The target is the type 4 fimbrial biogenesis protein PilZ, from Gammaproteobacteria.

Target sequence: MSEQNLAIQSGIVRLDIADRAELCAAYMPFITNGGLFVKQQYLTNAYYDMGADVFLLMHLVEQNERMPVAGKVVWVTPRNTGSPRPPGIGVQFAAQDNGATQQRLETLLAGMLENRRTSYTM

Starting nanobody, numbered sequentially along the chain: QVQLQESGGGLVQAGGSLRLSCTTSGFNFNNAIVSWFRQAPGEEREFVGRIIQLIGSTRYADSVKGRFTISRDNAKNTFYLQMNSLKTEDTAVYYCAAIVAEYFEEYWGQGTQVTVSS

Predicted structure:
């Protein structure tokens, strides 16, 4: 079979979250149902518009946990803006999982969100 | 074992319709993205469309928009590709493929031949 990039053509994003600090920086608690900022490095050269549906295959490395997450692009930090924020997209978690992703991530981050000094989006 | 099996291919005249099925087993049906690809002789495999199962979101290649529709039957663990207004350039082997998040792996069916005659 000829090689194809099934993930890119299907709108799938694979990412590793190395530790709780990285998760805390990426998590977007102010988004309804929760959200996650995905740095451009995980998007390869793909471009995602506001409102696009995406599927994240998120690997929480310290927990050795794999989480499938359906969501929608609600935030874009463009390349080459001069901004200190990294380029990437913010993905709002879909309500169809009944808050499971949000609950799991907020449990992992208990107490860290109020004291964090840096986030990728604020 | 993850299994994908396409069916429903065959010979059809231009302007006709055909429905392909992709029966799935061995994974959590709700945690998958299912895609259809096609490959004509001597050509690279071409994306046709996909569905994000959990939210029902579909996307199609420009070459098939308005003519092809992906749907599903959760009770039968089956995805469908409804192909309308078929053209001779739609002649290809059609594959279903899935990405199953529990394993972070790609799985492919064996393909089903669709031949559109003028």
């Amino acid at each position: 079979m000829s090689e194809q990039n099934l993930a890119i053509q299907s709108g799938i994003v694979r990412l590793d979250i190395a530790d709780r600090a990285e998760l805390c920086a990426a998590y977007m608690p102010f988004i309804t149902n929760g959200g996650l900022f995905v740095k451009q490095q995980y998007l390869t050269n793909a471009y995602y518009d506001m409102g696009a549906d995406v599927f994240l295959l998120m690997h929480l490395v310290e927990q050795n946990e794999r989480m499938p997450v359906a969501g929608k692009v609600v935030w874009v930090t463009p390349r080459n803006t001069g901004s200190p924020r990294p380029p990437g997209i913010g993905v709002q978690f879909a309500a169809q999982d009944n808050g499971a992703t949000q609950q799991r991530l907020e449990t992992l981050l208990a107490g860290m969100l109020e004291n964090r000094r840096t986030s990728y989006t604020m | 074992q993850v299994q994908l099996q396409e069916s429903g291919g065959g010979l059809v005249q231009a302007g006709g319709s055909l429905r392909l099925s992709c029966t799935t087993s061995g994974f959590n049906f709700n945690n998958a993205i299912v895609s259809w690809f096609r490959q004509a002789p001597g050509e690279e495999r071409e994306f046709v469309g996909r569905i994000i199962q959990l939210i029902g979101s579909t996307r199609y290649a420009d070459s098939v928009k308005g003519r092809f529709t992906i749907s599903r039957d959760n009770a039968k663990n089956t995805f469908y590709l409804q192909m309308n207004s078929l053209k001779t350039e739609d002649t290809a082997v059609y594959y279903c493929a899935a990405i199953v998040a529990e394993y972070f792996e790609e799985y492919w069916g064996q393909g089903t031949q669709v031949t559109v005659s003028s």

Every structure and outcome here is computed, and none has been confirmed by experiment.

Does L54→K undermine what the starting nanobody already does well?

Result: Yes, predicted binding weakens, and the starting design remains the current lead. The binder's L54, in CDR2, rests against target Q96, whereas the lysine variant cannot be placed reliably. A flexible, charged side chain may be a poor substitute for leucine's compact hydrocarbon surface.

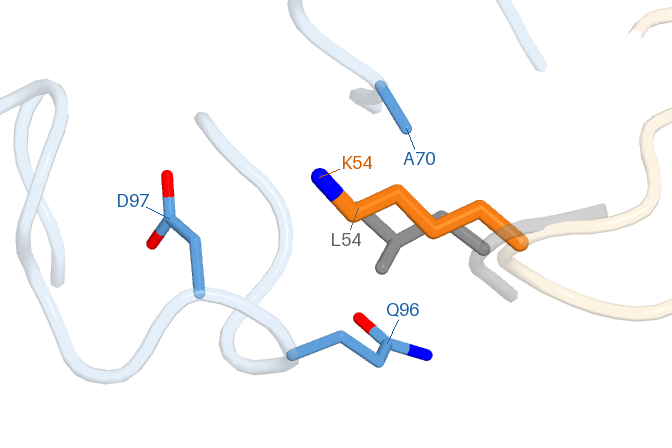
L54→K beside target A70, Q96 and D97, with the old side chain gray, the new one orange and target residues blue. Throughout, dashed lines are the polar contacts of just the one model drawn; the text follows the consensus of the predictions, so the two can differ.

Is the L54→V/E106→K variant predicted to be the better binder?

Result: No, it is predicted to be worse. The replacements shorten the side chain touching target Q96 and reverse the charge of CDR3's E106, which lies against target L6. No dependable pose emerges to show which matters more.

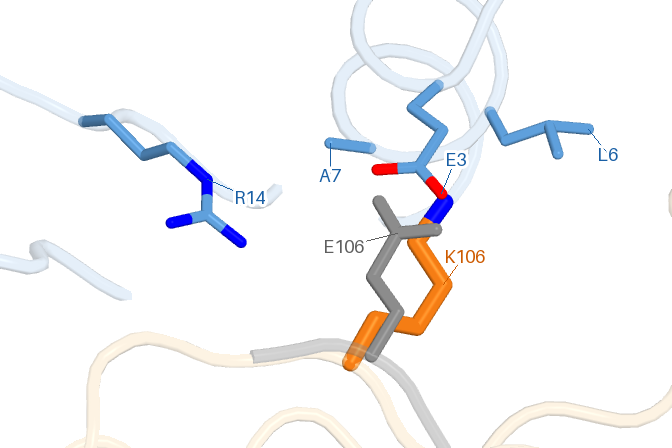
E106→K with target E3, L6, A7 and R14.

How would you characterise the impact of E106→D on the bound state?

Result: The modelled bound state is destabilised. Aspartate keeps the negative charge but is one carbon shorter, so it may offer less surface to target L6. The variant's placement is too uncertain to check that idea.

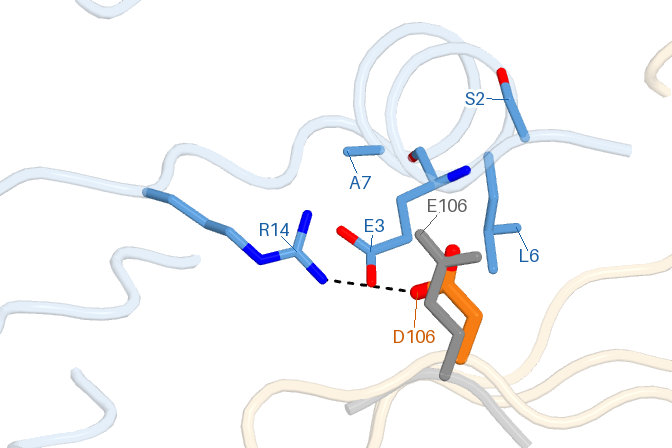
E106→D near target E3, L6 and R14.

How would you describe the impact of S35→D on binding?

Result: Negative, according to the prediction. In CDR1, S35 hydrogen-bonds to target S10, and with aspartate there is no trustworthy pose. A charge is probably harder to accommodate here than a small, neutral hydroxyl.

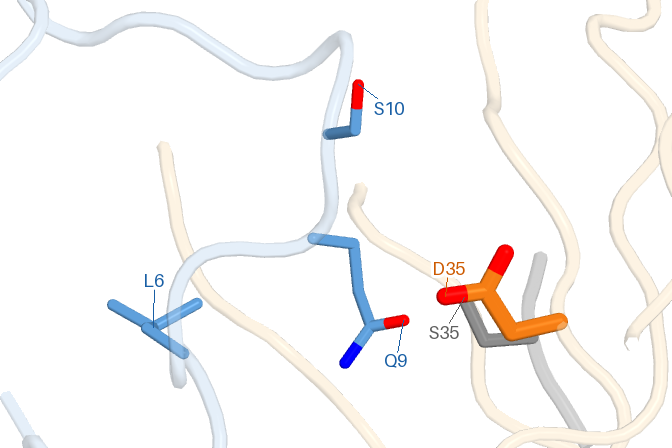
S35→D with target L6, Q9 and S10.

Does S57→Y/R59→Y/A101→P undermine the current lead?

Result: Yes, predicted binding falls sharply. In CDR2, S57 hydrogen-bonds to target D53 and R59 to the backbone of target Q9, while CDR3's A101 touches target F55 and P68. Two bulky rings and a rigid proline could disturb any of these, but the variant has no reliable pose to consult.

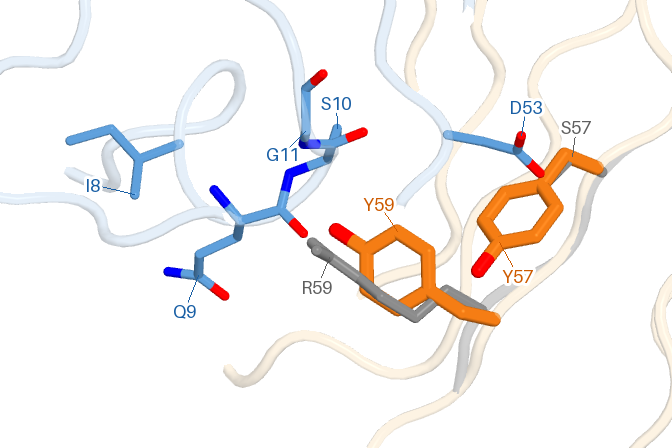
S57→Y/R59→Y near target Q9, S10 and D53, with the variant laid onto the earlier design's pose.

Is I33→L/R50→K/L54→I predicted to make a better binder?

Result: No, it is predicted to be far worse. CDR1's I33 sits against target I12 and F55, CDR2's R50 hydrogen-bonds to the backbone of target S10, and the binder's L54 meets target Q96. The new contacts are uncertain. Each replacement preserves chemical class, which suggests that exact shape matters for at least one of them.

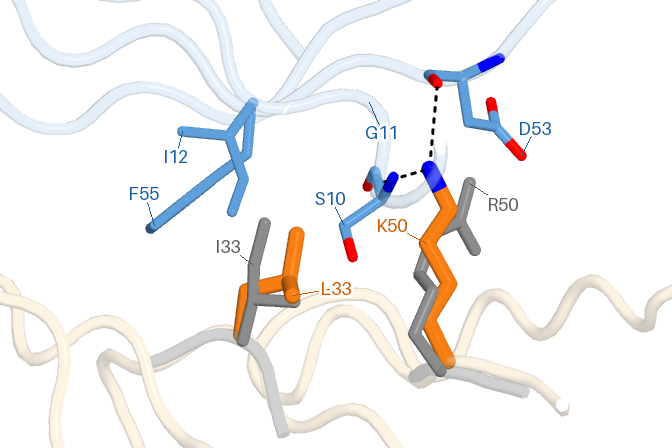
I33→L/R50→K with target S10, I12, D53 and F55.

What does I33→V do to the bound state?

Result: The modelled bound state is stabilised, and this variant becomes the current lead. Valine keeps the hydrophobic contacts with target I12 and F55, and the binder's I52 gains one with target V54. Valine branches like isoleucine but has one carbon fewer, which may let the neighbouring CDR2 settle closer.

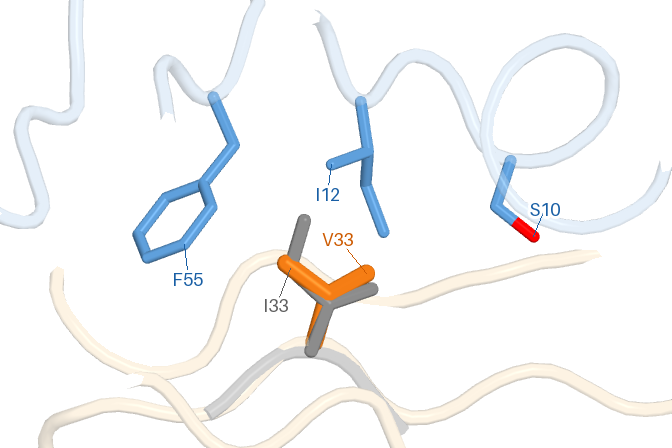
I33→V beside target S10, I12 and F55.

How is R50→S/S57→D/F104→P expected to affect binding?

Result: Very negatively, in the prediction. The binder's S50 still touches target S10 but loses arginine's hydrogen bonds to the target backbone at S10 and D53. Its D57 puts a negative charge beside target D53, where serine offered a hydrogen bond. In CDR3, P104 keeps a backbone hydrogen bond to target R14 but gives up the ring's packing against target L57, M58 and R66. The binder's I52 and L54 also lose contacts, so there are several plausible causes.

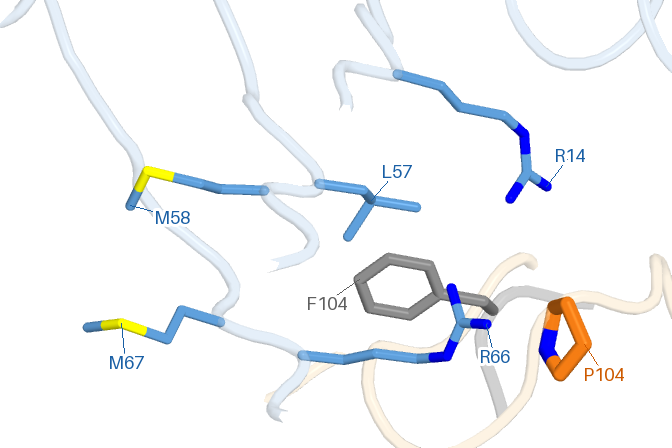
F104→P with target R14, L57, M58 and R66.

Does I52→W/R59→L/F104→V undermine what the current lead does well?

Result: Yes, the predicted loss is large, and the complex cannot be modelled with confidence. CDR2's I52 fits against target D53, V54 and F55, where tryptophan may be too big. Leucine cannot reproduce arginine's hydrogen bond to target Q9, and valine has less reach than phenylalanine toward target L57, M58 and R66.

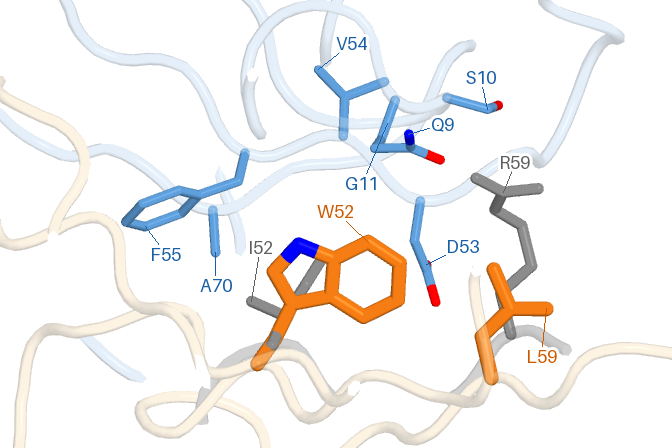
I52→W/R59→L near target Q9, D53, V54 and F55.

Is the L54→F/F104→G variant predicted to bind better?

Result: No, it is predicted to bind far worse. The binder's F54 keeps target Q96 and also reaches D97. Its G104 retains the backbone hydrogen bond to target R14 but has no side chain to cover target L57, M58 and R66. That lost packing, perhaps with a floppier CDR3, is the likelier cause, though the two replacements are not separated.

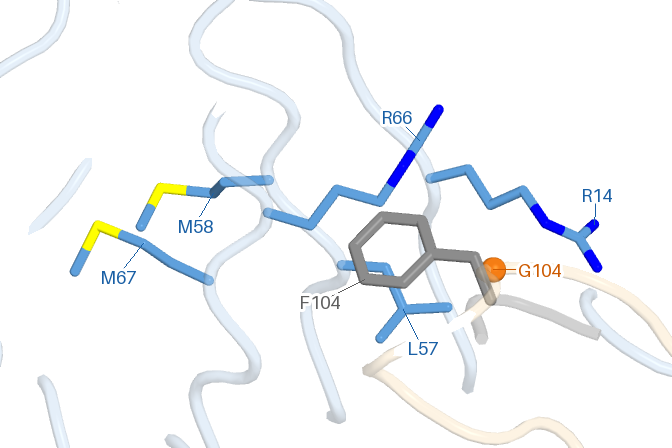
F104→G with target R14, L57, M58 and R66.

How would you characterise the impact of N31→I/R59→I on the bound state?

Result: The computed bound state is destabilised. CDR1's N31 only grazes target F55 and P68, and CDR2's R59 hydrogen-bonds to the backbone of target Q9. Neither isoleucine finds a lasting partner. Elsewhere the binder gains packing against target F55, L57 and P68, but its S35 and R50 lose contacts with target S10, and its I52 leaves target D53. The gains apparently do not cover the losses.

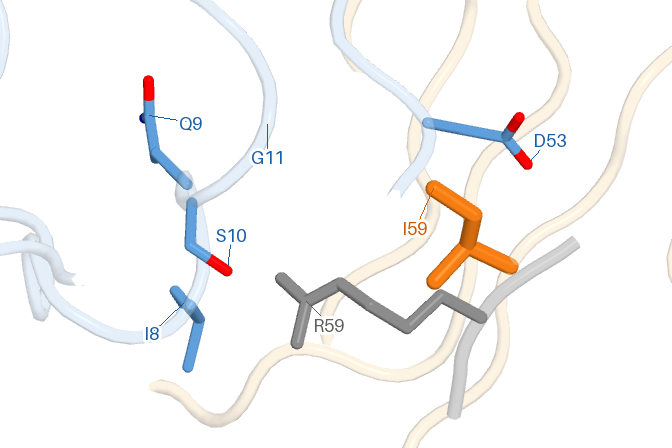
R59→I near target Q9, S10 and D53.

What impact does N31→D/R59→L/F104→L have on binding?

Result: A negative one is predicted. The binder's D31 meets target P68, and its L59 trades the hydrogen bond to target Q9 for contact with S10. Its L104 holds target L57 and R66 but loses M58 and the backbone bond to R14. Contacts with target E3, A7 and S10 drop away elsewhere, so the cost cannot be assigned to one replacement.

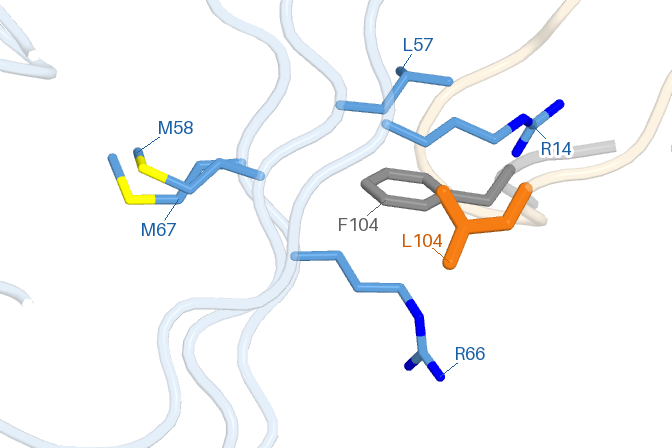
F104→L with target R14, L57, M58 and R66.

Does I55→E undermine the current lead's hold on the target?

Result: Yes, predicted binding is much weaker. CDR2's I55 nestles against target D53, A70 and Q96. The glutamate variant gives no convincing pose, but the chemistry suggests a reason: it removes hydrophobic packing and would bring a negative charge near the acidic target D53.

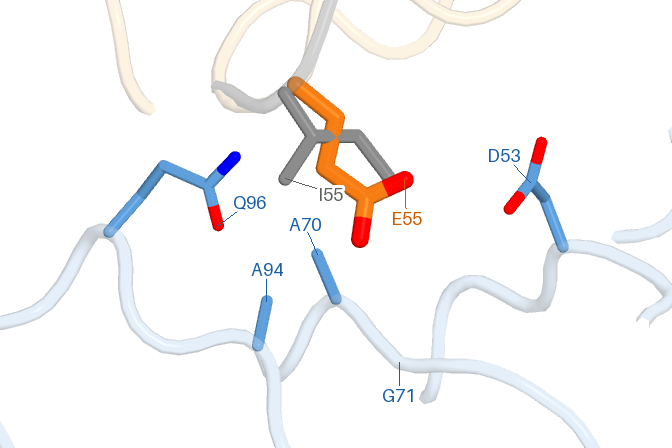
I55→E beside target D53, A70 and Q96.

Is the F104→Y variant predicted to be the better binder?

Result: No, it is predicted to be comparable, so the current lead keeps phenylalanine. Tyrosine still lies against target L57 and R66, loses M58, and packs against target R14 in place of the backbone hydrogen bond. The site seems to accept another aromatic ring without rewarding its hydroxyl.

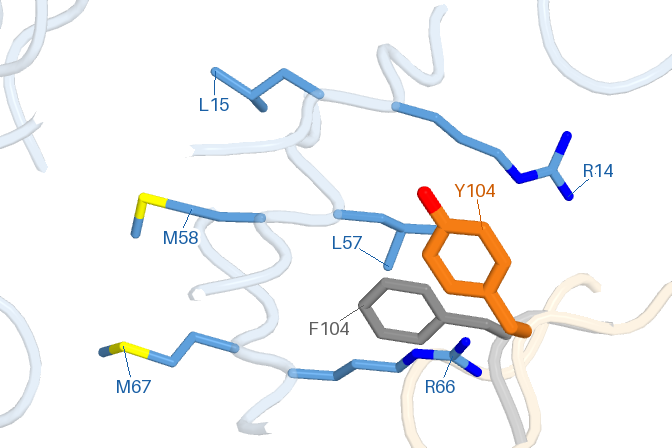
F104→Y with target R14, L57, M58 and R66.

How does N31→Y/Y103→D affect the bound state?

Result: The modelled bound state is stabilised, and both replacements join V33 in the current lead. CDR1's Y31 packs against target P68, which asparagine only brushed, while CDR3 position 103 stays in marginal contact with target R66. Aromatic rings often sit well against proline, an appealing explanation, but aspartate may also suit the nearby positive arginine. Neither replacement is tested alone.

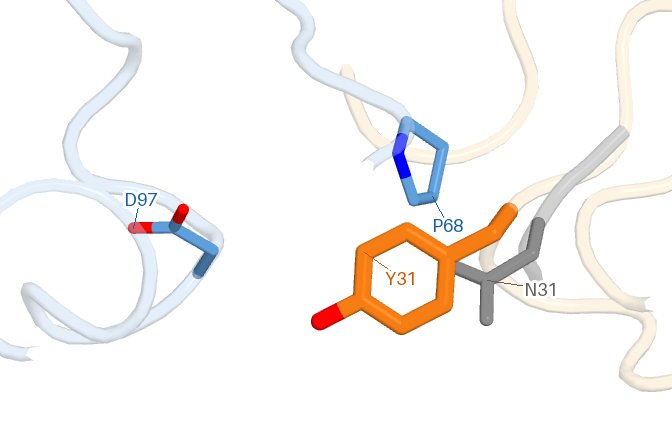
N31→Y near target P68 and D97.

How would you describe the impact of N28→T/F29→I/E106→D on binding?

Result: Negligible, by the prediction, and the variant is set aside. CDR1 positions 28 and 29 have no stable target contact before or after. The binder's D106 keeps target L6 and forms a salt bridge with target R14, but sits near the like-charged target E3. Other contacts with target A7, Q9 and S10 are lost, so gains and losses may cancel.

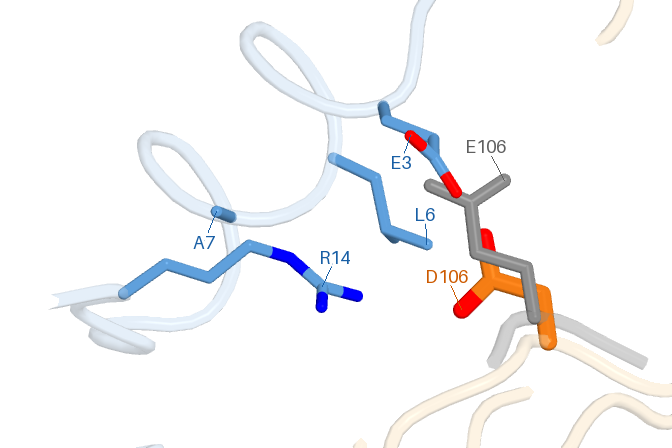
E106→D with target E3, L6, A7 and R14.

Does R50→K/F104→Y undermine what the current lead does well?

Result: Yes, predicted binding drops steeply. The binder's K50 keeps the hydrogen bond to the backbone of target S10 but no longer packs there, and its S35 and A97 lose their contacts with target S10 and L6, respectively. Meanwhile its Y104 keeps phenylalanine's contacts and adds hydrogen bonds to the target backbone at M58 and M67. Because tyrosine alone was neutral in the previous lead, suspicion falls on lysine, which lacks arginine's broad, flat tip.

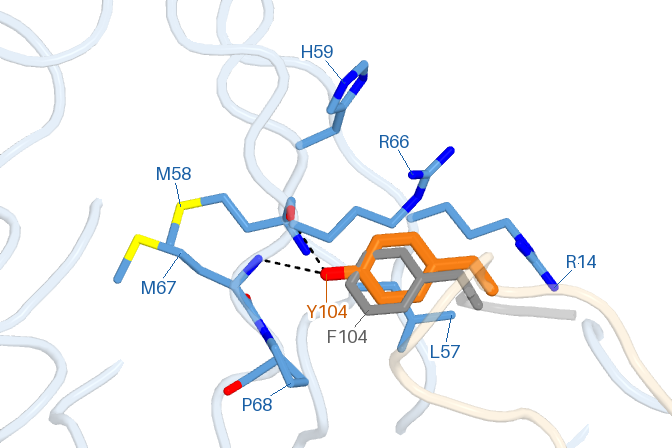
F104→Y among target R14, L57, M58, R66 and M67.

Is the F29→I/Q53→N/E106→D variant predicted to be the better binder?

Result: Yes, it is predicted to be better, and all three replacements are kept. Binder positions 29 and 53, in CDR1 and CDR2, make no persistent target contact in either form. The binder's D106 exchanges packing against target L6 for a salt bridge with target R14, again near E3, while other contacts with target L6, Q9 and S10 disappear. These contacts do not explain the gain. E106→D was unfavourable alone in the starting design and part of a neutral combination later, so its value may depend on the surrounding sequence.

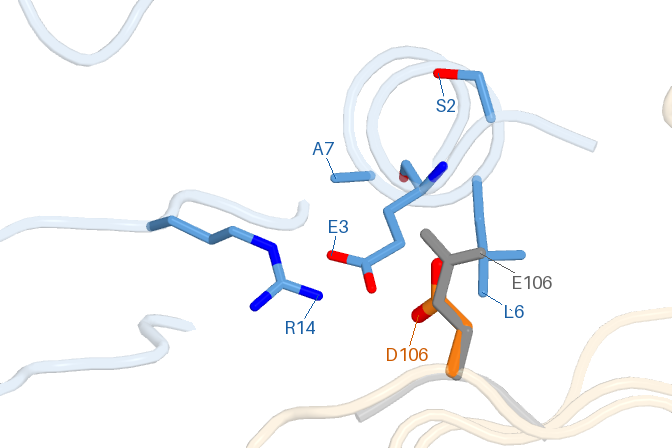
E106→D beside target E3, L6 and R14.

The best design overall carries F29→I/N31→Y/I33→V/Q53→N/Y103→D/E106→D. It is predicted to bind far better than the starting nanobody, and its interface is modelled with confidence.

Final sequence: QVQLQESGGGLVQAGGSLRLSCTTSGFNINYAVVSWFRQAPGEEREFVGRIINLIGSTRYADSVKGRFTISRDNAKNTFYLQMNSLKTEDTAVYYCAAIVAEDFEDYWGQGTQVTVSS

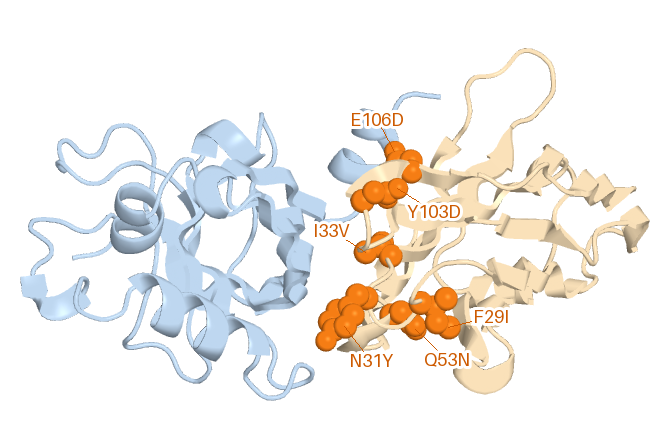
The whole final complex, with the target pale blue, the binder pale orange and side chains that differ from the start as orange spheres.

So what does PilZ want from a binder? The predictions favour well-fitted hydrophobic side chains across its strands. That means an aromatic ring at binder position 104 over target L57, M58 and R66, a compact valine at 33 against target I12 and F55, and isoleucines at 52 and 55 against target F55 and A70. Leucine at binder position 54 meets target Q96, and every variant replacing it fares worse. Tyrosine at 31, against target P68, is favoured together with aspartate at 103.

Among polar contacts, the predictions favour keeping the binder's R50 on the backbone of target S10 and its small, neutral S57 beside target D53. Aspartate at binder position 106 can pair with target R14, though it appears in an improvement only alongside other replacements. They argue against acids at binder positions 35 and 55 and, on the less direct evidence of combined replacements, against an acid at 57, lysine or serine at 50, and a non-aromatic residue at 104.